# Fitting a nanobody to a Halomicrobium output domain

How does a binder grip a surface where greasy side chains, backbone groups and acidic residues lie side by side? It has to cover the nonpolar patches while giving polar groups partners in place of water. That is the problem posed by this halobacterial output domain-containing protein from Halomicrobium. Every structure and binding effect here is computed rather than measured.

Target sequence: MDSDDSTVYMIRGDTGDEWVSPTPAEDVIVESLRSASDLTAAEIDDLGSYVDADELAAVVNGSDEAITFAVEGYDVTVTSDGDVAVE

Starting nanobody: QVQLQESGGGLVQAGGSLRLSCAASGQTLSNYVMGWFRQAPGKEREFVALIILDVGITYYADSVQGRFTISRDNAETTVYLQMNSLKPEDTAVYYCAAWRISSSGSSGPQYYWGQGTQVTVSS

Co-folded model of the target and the binder:
């Protein structure tokens, strides 16, 4: 029951270009990790291995301000404004 | 190729309600988003609401949250925008849009656009 429809979407946009679109949060996070690290896609497991989908959704829908979780030695922070940071 | 047909615009008093419709045709809309944008005189086009067709997940601009509702018809590729508690600042041409969900990327999506429908809210 609680595992149904677990895809979390982040709303991506650029007010300068006046566009808005949903993107799967996993795709955004993987892109950020690969840009900030030497990790390959094969080295990154499914998102559910690193963070609970409900906790991530609470941040993305604005209920919580941010969440930080570890992915393969990196700290990933997602904020309610849709930003993803990797350290 | 997707074609979009809007309807439901018109003149309404402040505090009133209006329902816009947008029917999509031309091709299968797998992995598509549909939504509404608007453009007031002298302003840039702005996002209003979207719905992810396959799963029904919705998102709204802050200026309309709690007043507007986007929905879809399960039997057809039609989306609706129910606009309640209308204000004069909601006056604009409303455009229906459809686009594919992009997995990631630095550029915006490729929108299909309708012709637009005028909504005028009198004070």
């Amino acid at each position: 029951m609680d595992s149904d429809d677990s895809t979390v979407y982040m709303i991506r946009g650029d007010t300068g270009d006046e566009w808005v679109s949903p993107t799967p949060a996993e795709d955004v996070i993987v892109e950020s990790l690969r840009s900030a690290s030497d990790l390959t896609a094969a080295e990154i497991d499914d998102l559910g291995s690193y963070v609970d989908a409900d906790e991530l959704a609470a941040v993305v829908n604005g209920s919580d301000e941010a969440i930080t979780f570890a992915v393969e030695g990196y700290d990933v922070t997602v904020t309610s404004d849709g930003d993803v940071a990797v350290e | 190729q997707v074609q979009l047909q809007e309807s439901g615009g018109g003149l309404v008093q402040a505090g009133g309600s209006l329902r816009l419709s947008c029917a999509a045709s031309g091709q299968t809309l797998s992995n598509y988003v549909m939504g509404w944008f608007r453009q007031a005189p002298g302003k840039e086009r702005e996002f209003v609401a979207l719905i992810i067709l396959d799963v029904g997940i919705t998102y709204y601009a802050d200026s309309v949250q709690g007043r507007f509702t986007i929905s879809r018809d399960n039997a057809e590729t039609t989306v609706y925008l129910q606009m309640n508690s209308l204000k004069p600042e909601d006056t604009a041409v409303y455009y229906c849009a459809a686009w594919r969900i992009s997995s990631s990327g630095s550029s915006g999506p490729q929108y299909y656009w309708g012709q637009g429908t005028q909504v005028t809210v009198s004070s």

Numbering is sequential along each chain and follows no antibody scheme. At the start, the binder's first two loops, CDR1 and CDR2, cover target Tyr9, Ile11 and Pro22. Its third loop, CDR3, lies along the target strand from Trp19 to Ser21. Each round applies several swaps to the best design so far and is compared with it.

## CDR3 and the central strand

Problem: What's the verdict on serine 102 to proline and serine 104 to arginine?

Solution: Favorable: predicted binding improves, and both swaps are kept. The serines only grazed the target. Binder Pro102 now rests on target Ser21, while binder Arg104 lies against target Asp27 and Val30 and forms a salt bridge with the aspartate. Binder Ile101 also settles onto target Tyr9 and Pro22. A stiffer loop and the charge pairing may both help.

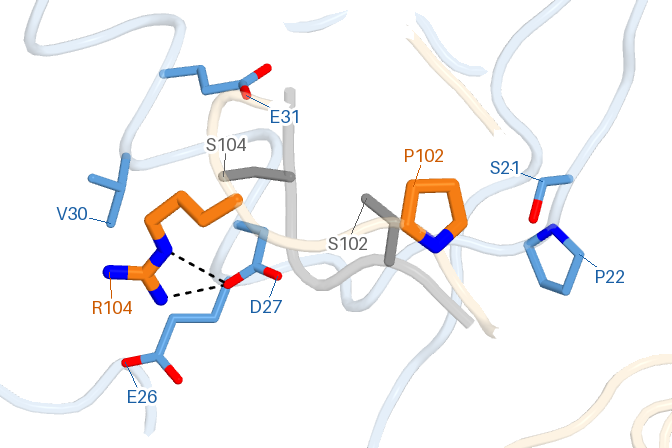
Serine 102 to proline and serine 104 to arginine, overlaid on the new pose near target Ser21 and Asp27, with old side chains gray, new ones orange and target residues blue. The close-ups each come from a single predicted structure, whose polar contacts are dashed; the text counts only contacts that most of the models share.

Problem: How does the variant with tryptophan 99 to serine, isoleucine 101 to leucine and tyrosine 111 to lysine bind?

Solution: It is predicted to bind far more weakly and is dropped. Binder Trp99 hydrogen-bonded to target Ser21, and binder Ile101 covered target Tyr9 and Pro22. Binder Tyr111 lay against target Trp19 and hydrogen-bonded to the backbone of target Val20. The variant cannot be placed reliably, perhaps because it loses two rings that combine packing with polar bonds.

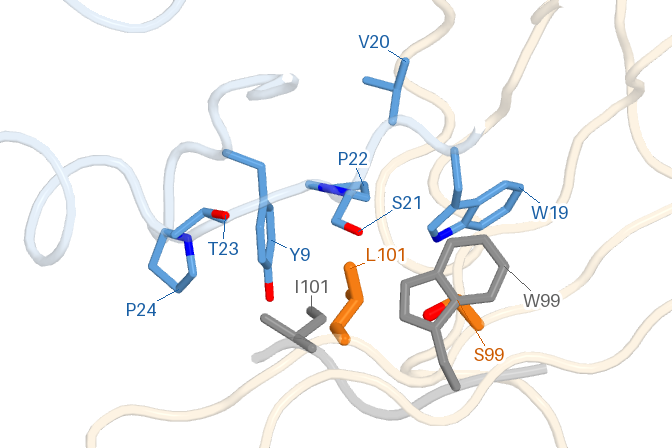
Tryptophan 99 to serine and isoleucine 101 to leucine, beside target Tyr9, Ser21 and Pro22.

Problem: What is the expected outcome of valine 33 to alanine, serine 107 to arginine and glycine 108 to proline?

Solution: Much stronger binding is expected, and all three swaps carry forward. Binder Ala33 still meets target Pro22. Binder positions 107 and 108 had no lasting contacts, but now the proline rests on target Trp19 and the arginine brushes it. Binder Ser106 gains a hydrogen bond to target Glu31, although binder Arg104 leaves target Asp27. Proline rings suit aromatic faces, which may explain part of the gain.

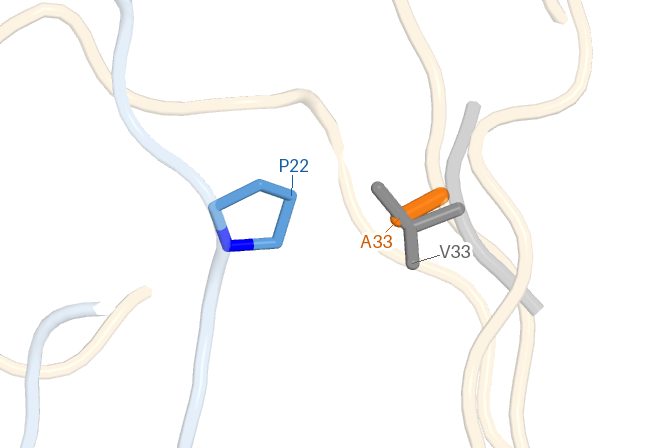
Valine 33 to alanine, beside target Pro22.

Problem: What's the verdict on tyrosine 59 to phenylalanine and proline 108 to lysine?

Solution: Unfavorable, with weaker predicted binding, so neither stays. Binder Phe59 still touches target Ile11, and binder Lys108 still touches target Trp19. The contacts do not explain the decline, though the missing hydroxyl or a looser loop could matter.

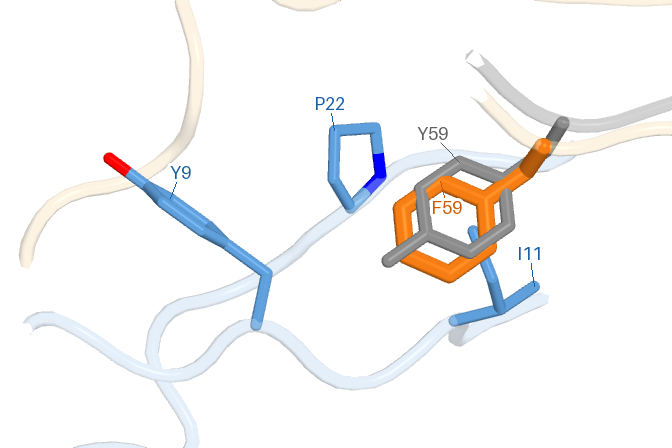
Tyrosine 59 to phenylalanine, with target Tyr9, Ile11 and Pro22.

Problem: How does binding compare after serine 103 to threonine and tyrosine 111 to methionine?

Solution: It is far weaker in the model, and the pair is discarded. No dependable pose emerges. Binder Ser103 only skimmed target Thr23 and Asp27, so suspicion falls more on the methionine. It offers neither a ring for target Trp19 nor a hydroxyl for the backbone of target Val20.

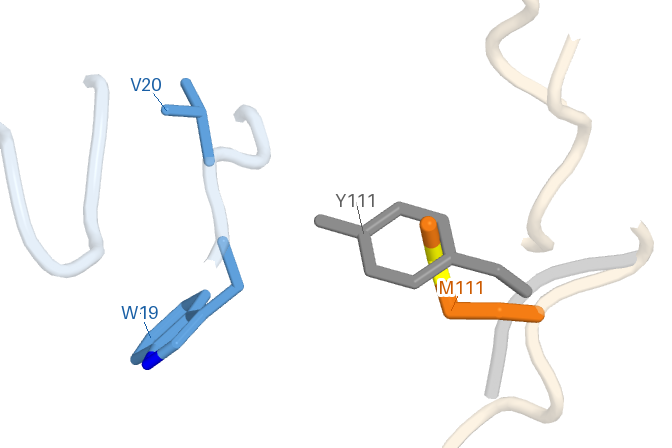
Tyrosine 111 to methionine, overlaid on the earlier pose beside target Trp19 and Val20.

## CDR2 and the middle of CDR3

Problem: What should we expect from leucine 50 to asparagine, tryptophan 99 to phenylalanine and glycine 105 to arginine?

Solution: Predicted binding falls sharply, and nothing is kept. Without a trustworthy pose, only the old contacts offer clues. Asparagine puts a polar group where binder Leu50 covered target Pro22, and phenylalanine cannot make tryptophan's hydrogen bond to target Ser21. Arginine adds bulk where the backbone of binder Gly105 bonded to target Glu31.

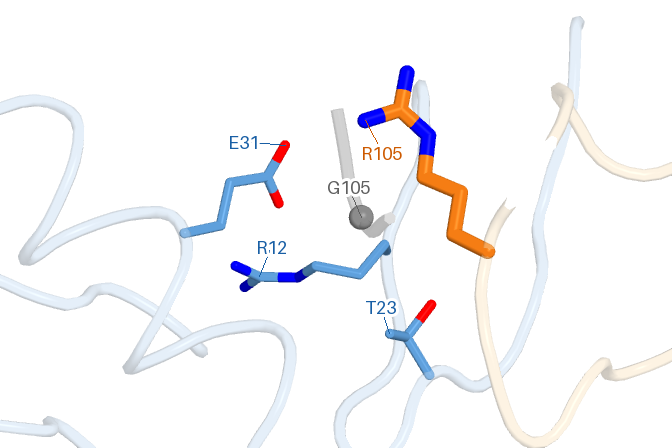
Glycine 105 to arginine, overlaid on the earlier pose near target Arg12, Thr23 and Glu31.

Problem: What's the verdict on leucine 50 to phenylalanine with glycine 105 to arginine?

Solution: Unfavorable: computed binding weakens, and both are set aside. Binder Phe50 keeps the contact with target Pro22 and adds target Ile11 and Val20. Binder Arg105 trades the backbone bond to target Glu31 for packing on target Thr23 and Val28 and a hydrogen bond to the backbone of target Gly82. Neighboring loop residues gain packing too, so more contact need not mean a better fit.

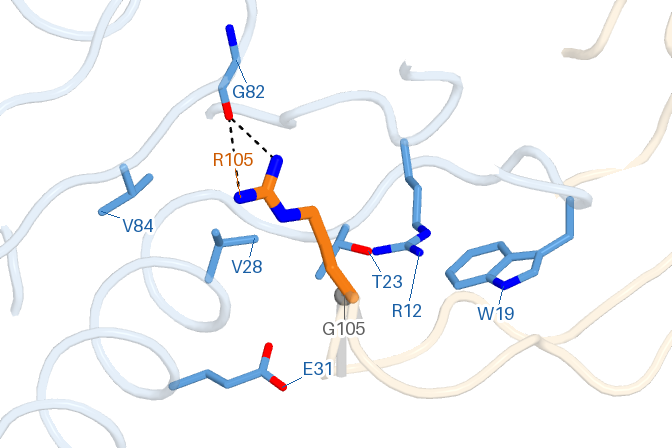
Glycine 105 to arginine, among target Thr23, Val28, Glu31 and Gly82.

Problem: How does the variant with tyrosine 59 to leucine and serine 106 to threonine bind?

Solution: It is modelled as binding far more weakly and goes no further. Binder Leu59 retains contact with target Ile11. Binder Thr106 loses serine's hydrogen bond to target Glu31, merely brushing that residue and target Trp19. Its extra methyl may misalign the hydroxyl, though losing the ring at binder position 59 could also cost.

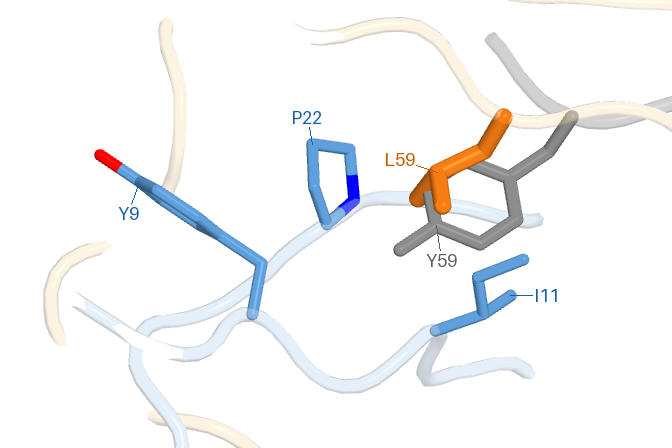
Tyrosine 59 to leucine, with target Tyr9, Ile11 and Pro22.

Problem: What is the expected outcome of isoleucine 101 to valine, serine 103 to tyrosine, arginine 107 to serine and proline 108 to glycine?

Solution: Greatly diminished binding is expected, so all are dropped. The pose becomes uncertain. Valine may reach target Tyr9 and Pro22 less well, and glycine removes the ring that sat on target Trp19. Binder Ser103 and Arg107 made only glancing contacts, but their swaps may contribute too.

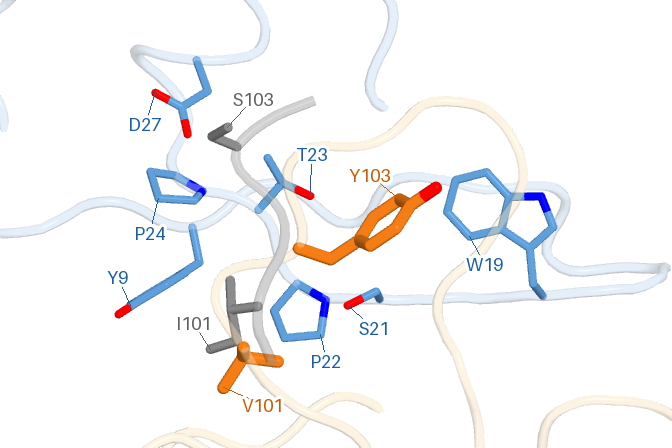
Isoleucine 101 to valine and serine 103 to tyrosine, near target Tyr9, Pro22 and Asp27.

Problem: What's the verdict on tyrosine 59 to proline and glycine 105 to alanine?

Solution: Strongly unfavorable for predicted binding, and neither is kept. The model finds no convincing placement. Proline may distort the binder strand facing target Ile11, while alanine may disfavor the backbone shape that let binder Gly105 bond to target Glu31.

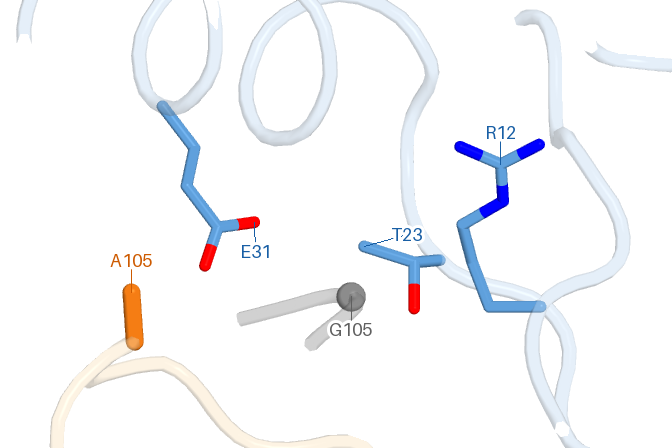
Glycine 105 to alanine, overlaid on the earlier pose near target Arg12, Thr23 and Glu31.

## Around the target's tryptophan and acidic helix

Problem: How does binding compare after proline 109 to alanine and tyrosine 111 to isoleucine?

Solution: It is predicted to be much weaker, and the best design so far stands. Both original rings lay against target Trp19, with the proline also meeting target Ser21. The new pose is unreliable, but the swaps plausibly thin that packing, and isoleucine's side chain cannot hydrogen-bond to target Val20.

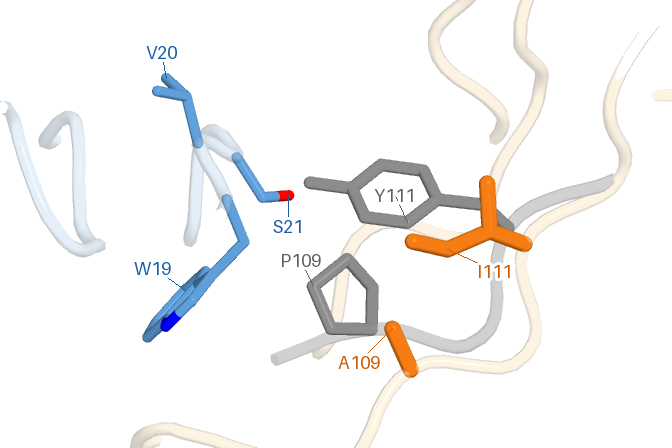
Proline 109 to alanine and tyrosine 111 to isoleucine, overlaid on the earlier pose along target Trp19, Val20 and Ser21.

Problem: What should we expect from tyrosine 59 to histidine, serine 103 to threonine, arginine 104 to threonine and glutamine 110 to tyrosine?

Solution: Predicted binding improves, and all four carry forward. Binder Arg104 had shifted to a salt bridge with target Glu31. Threonine hydrogen-bonds to that glutamate instead and, through its backbone, to target Thr23. Binder His59 stays on target Ile11, binder Thr103 still only grazes the surface, and binder position 110 still lacks a steady partner.

In the binder's framework, Phe47 gains packing and a backbone-to-backbone hydrogen bond with target Asp17. The new bonds may explain the gain, but no single swap can claim it. Since threonine is tolerated at binder position 103 here, its earlier partner, tyrosine 111 to methionine, looks more suspect.

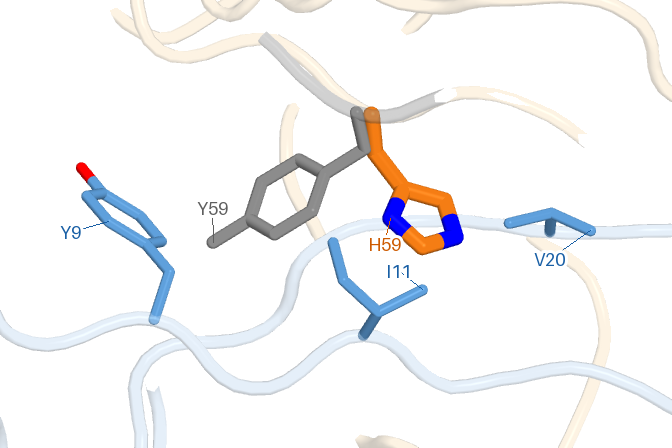
Tyrosine 59 to histidine, with target Tyr9, Ile11 and Val20.

Problem: What's the verdict on isoleucine 57 to valine, isoleucine 101 to leucine, proline 102 to leucine and proline 108 to alanine?

Solution: Unfavorable, with far weaker computed binding, so none stays. Both isoleucines touched target Tyr9, and the prolines sat on target Ser21 and Trp19. Every replacement is nonpolar, yet no clear pose results, suggesting that shape and stiffness matter as well as greasiness.

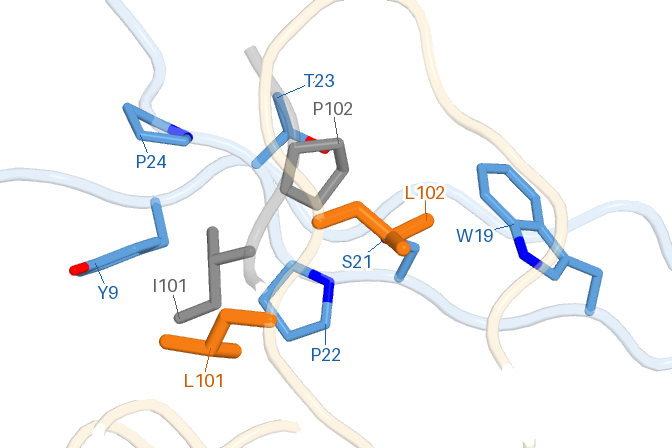
Isoleucine 101 to leucine and proline 102 to leucine, near target Tyr9, Ser21 and Pro22.

Problem: How does the variant with proline 102 to phenylalanine, threonine 103 to serine, proline 108 to leucine and proline 109 to tyrosine bind?

Solution: It is predicted to bind far more weakly and is discarded. Its placement is unresolved. Binder Thr103 made little contact, but the three prolines lined target Trp19 and Ser21. Larger side chains may crowd that strand while loosening the loop.

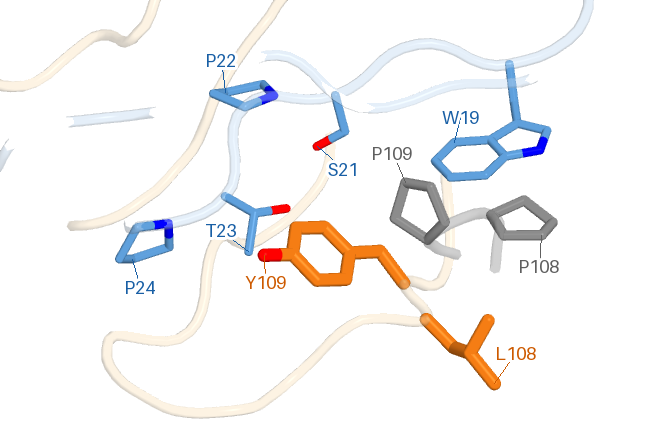
Proline 108 to leucine and proline 109 to tyrosine, overlaid on the earlier pose near target Trp19 and Ser21.

Problem: What is the expected outcome of proline 108 to glutamate and tyrosine 111 to glutamate?

Solution: A large loss of binding is expected, and both are dropped. Binder Glu108 only skims target Trp19, and binder Glu111 holds neither target Trp19 nor Val20. Binder Phe47 also loses its backbone bond to target Asp17. Carboxylates are costly to bury and probably suit this acidic target poorly.

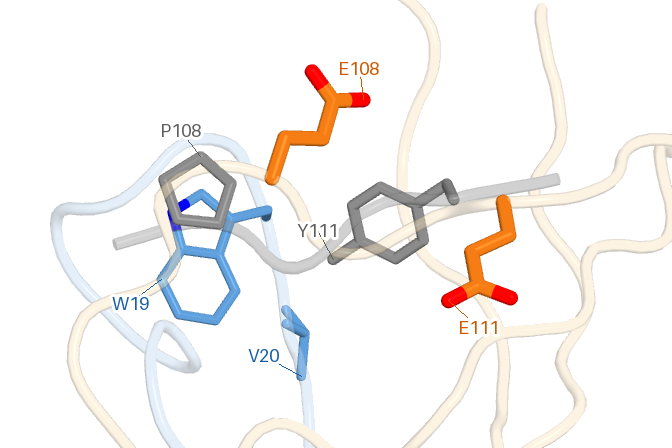
Proline 108 to glutamate and tyrosine 111 to glutamate, beside target Trp19 and Val20.

Problem: What's the verdict on histidine 59 to tyrosine, threonine 104 to serine, glycine 105 to histidine and tyrosine 111 to arginine?

Solution: Unfavorable: modelled binding is much weaker, and none is kept. Binder Tyr59 still meets target Ile11. Binder Ser104 keeps the bond to target Glu31 but loses the one to target Thr23. Binder His105 gives up target Glu31 to touch target Arg12 and hydrogen-bond to target Trp19. Binder Arg111 stays on that tryptophan, but its hydrogen bond moves along the target backbone from Val20 to Glu18. With the bond from binder Phe47 to target Asp17 also gone, the new contacts seem poor compensation.

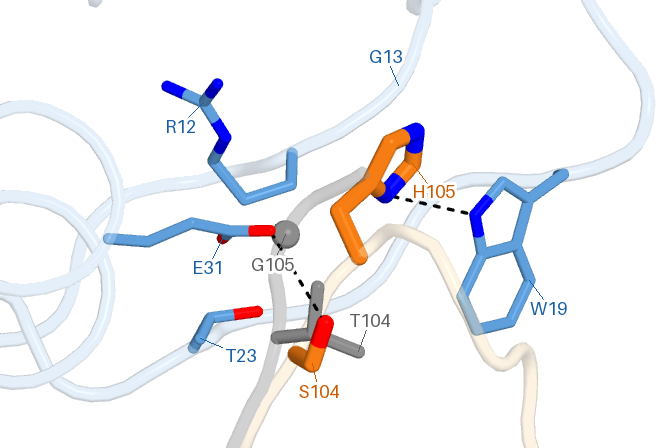
Threonine 104 to serine and glycine 105 to histidine, among target Arg12, Trp19, Thr23 and Glu31.

## Around the target's serine and proline

Problem: How does binding compare after alanine 33 to proline, leucine 50 to threonine, tryptophan 99 to phenylalanine and proline 102 to glycine?

Solution: It is computed to be far weaker, so the swaps are set aside. All four original residues pressed against target Ser21 or Pro22. No credible pose remains, possibly because this round reshapes that whole cradle and removes tryptophan's hydrogen bond.

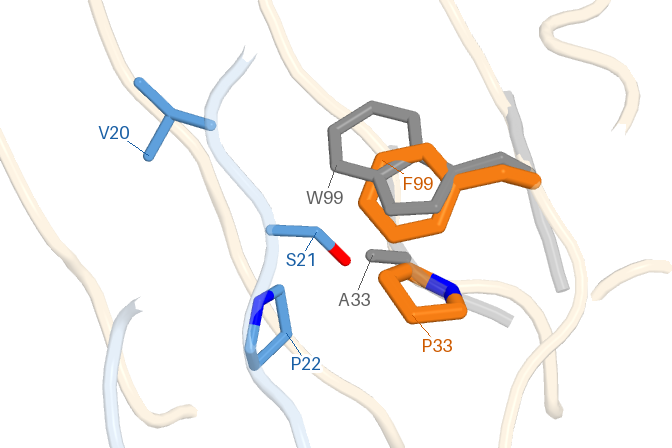
Alanine 33 to proline and tryptophan 99 to phenylalanine, overlaid on the earlier pose near target Ser21 and Pro22.

Problem: What should we expect from isoleucine 52 to valine, tryptophan 99 to alanine, arginine 107 to phenylalanine and tyrosine 111 to arginine?

Solution: Predicted binding drops steeply, and nothing carries forward. The complex cannot be modelled with confidence. Binder Ile52 touched target Tyr9 and Pro22, while binder Arg107 only brushed target Trp19. Removing binder Trp99 and Tyr111 from the target strand is a likely cause, though this round cannot separate the swaps.

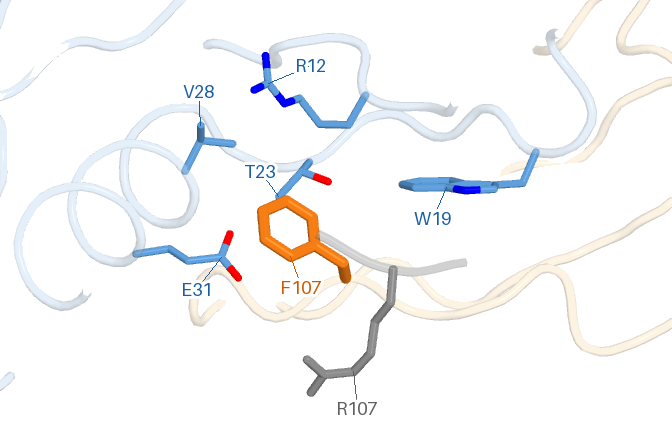
Arginine 107 to phenylalanine, overlaid on the earlier pose near target Arg12, Trp19 and Glu31.

## The whole interface

The best design overall comes from the round that introduces binder His59, Thr103, Thr104 and Tyr110, and it retains Ala33, Pro102, Arg107 and Pro108. It is predicted to bind far better than the start, with moderate confidence in its modelled interface.

Final nanobody: QVQLQESGGGLVQAGGSLRLSCAASGQTLSNYAMGWFRQAPGKEREFVALIILDVGITHYADSVQGRFTISRDNAETTVYLQMNSLKPEDTAVYYCAAWRIPTTGSRPPYYYWGQGTQVTVSS

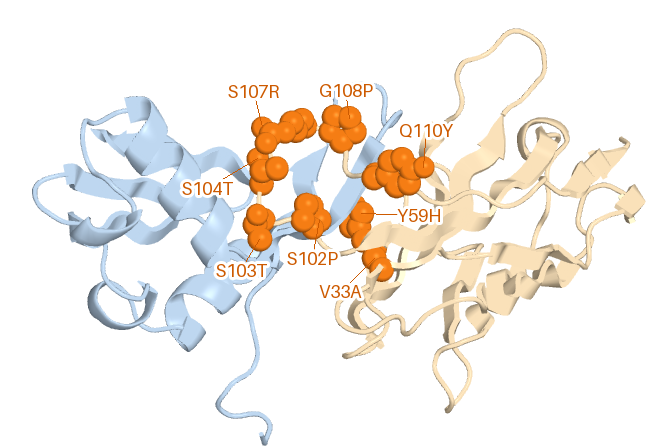
The final complex, with the target pale blue, the binder pale orange and side chains that differ from the start as orange spheres.

What does this target want from a binder? Swaps always come in groups here, so each position's preference is an inference. Along the target strand from Trp19 to Pro22, the predictions favor aromatic residues that also hydrogen-bond, binder Trp99 and Tyr111, supported by prolines at binder positions 102, 108 and 109. Over target Tyr9 and Pro22, they favor the nonpolar set of binder Ala33, Leu50, Ile52, Ile57 and Ile101. Binder His59 covers target Ile11, and binder Phe47 holds target Asp17 and Val20. At target Glu31, they favor small hydrogen-bonding partners: binder Thr104, Gly105 and Ser106.

The predictions argue against replacing binder Trp99, Tyr111 or the loop prolines, enlarging binder Gly105, and placing acidic side chains against target Trp19.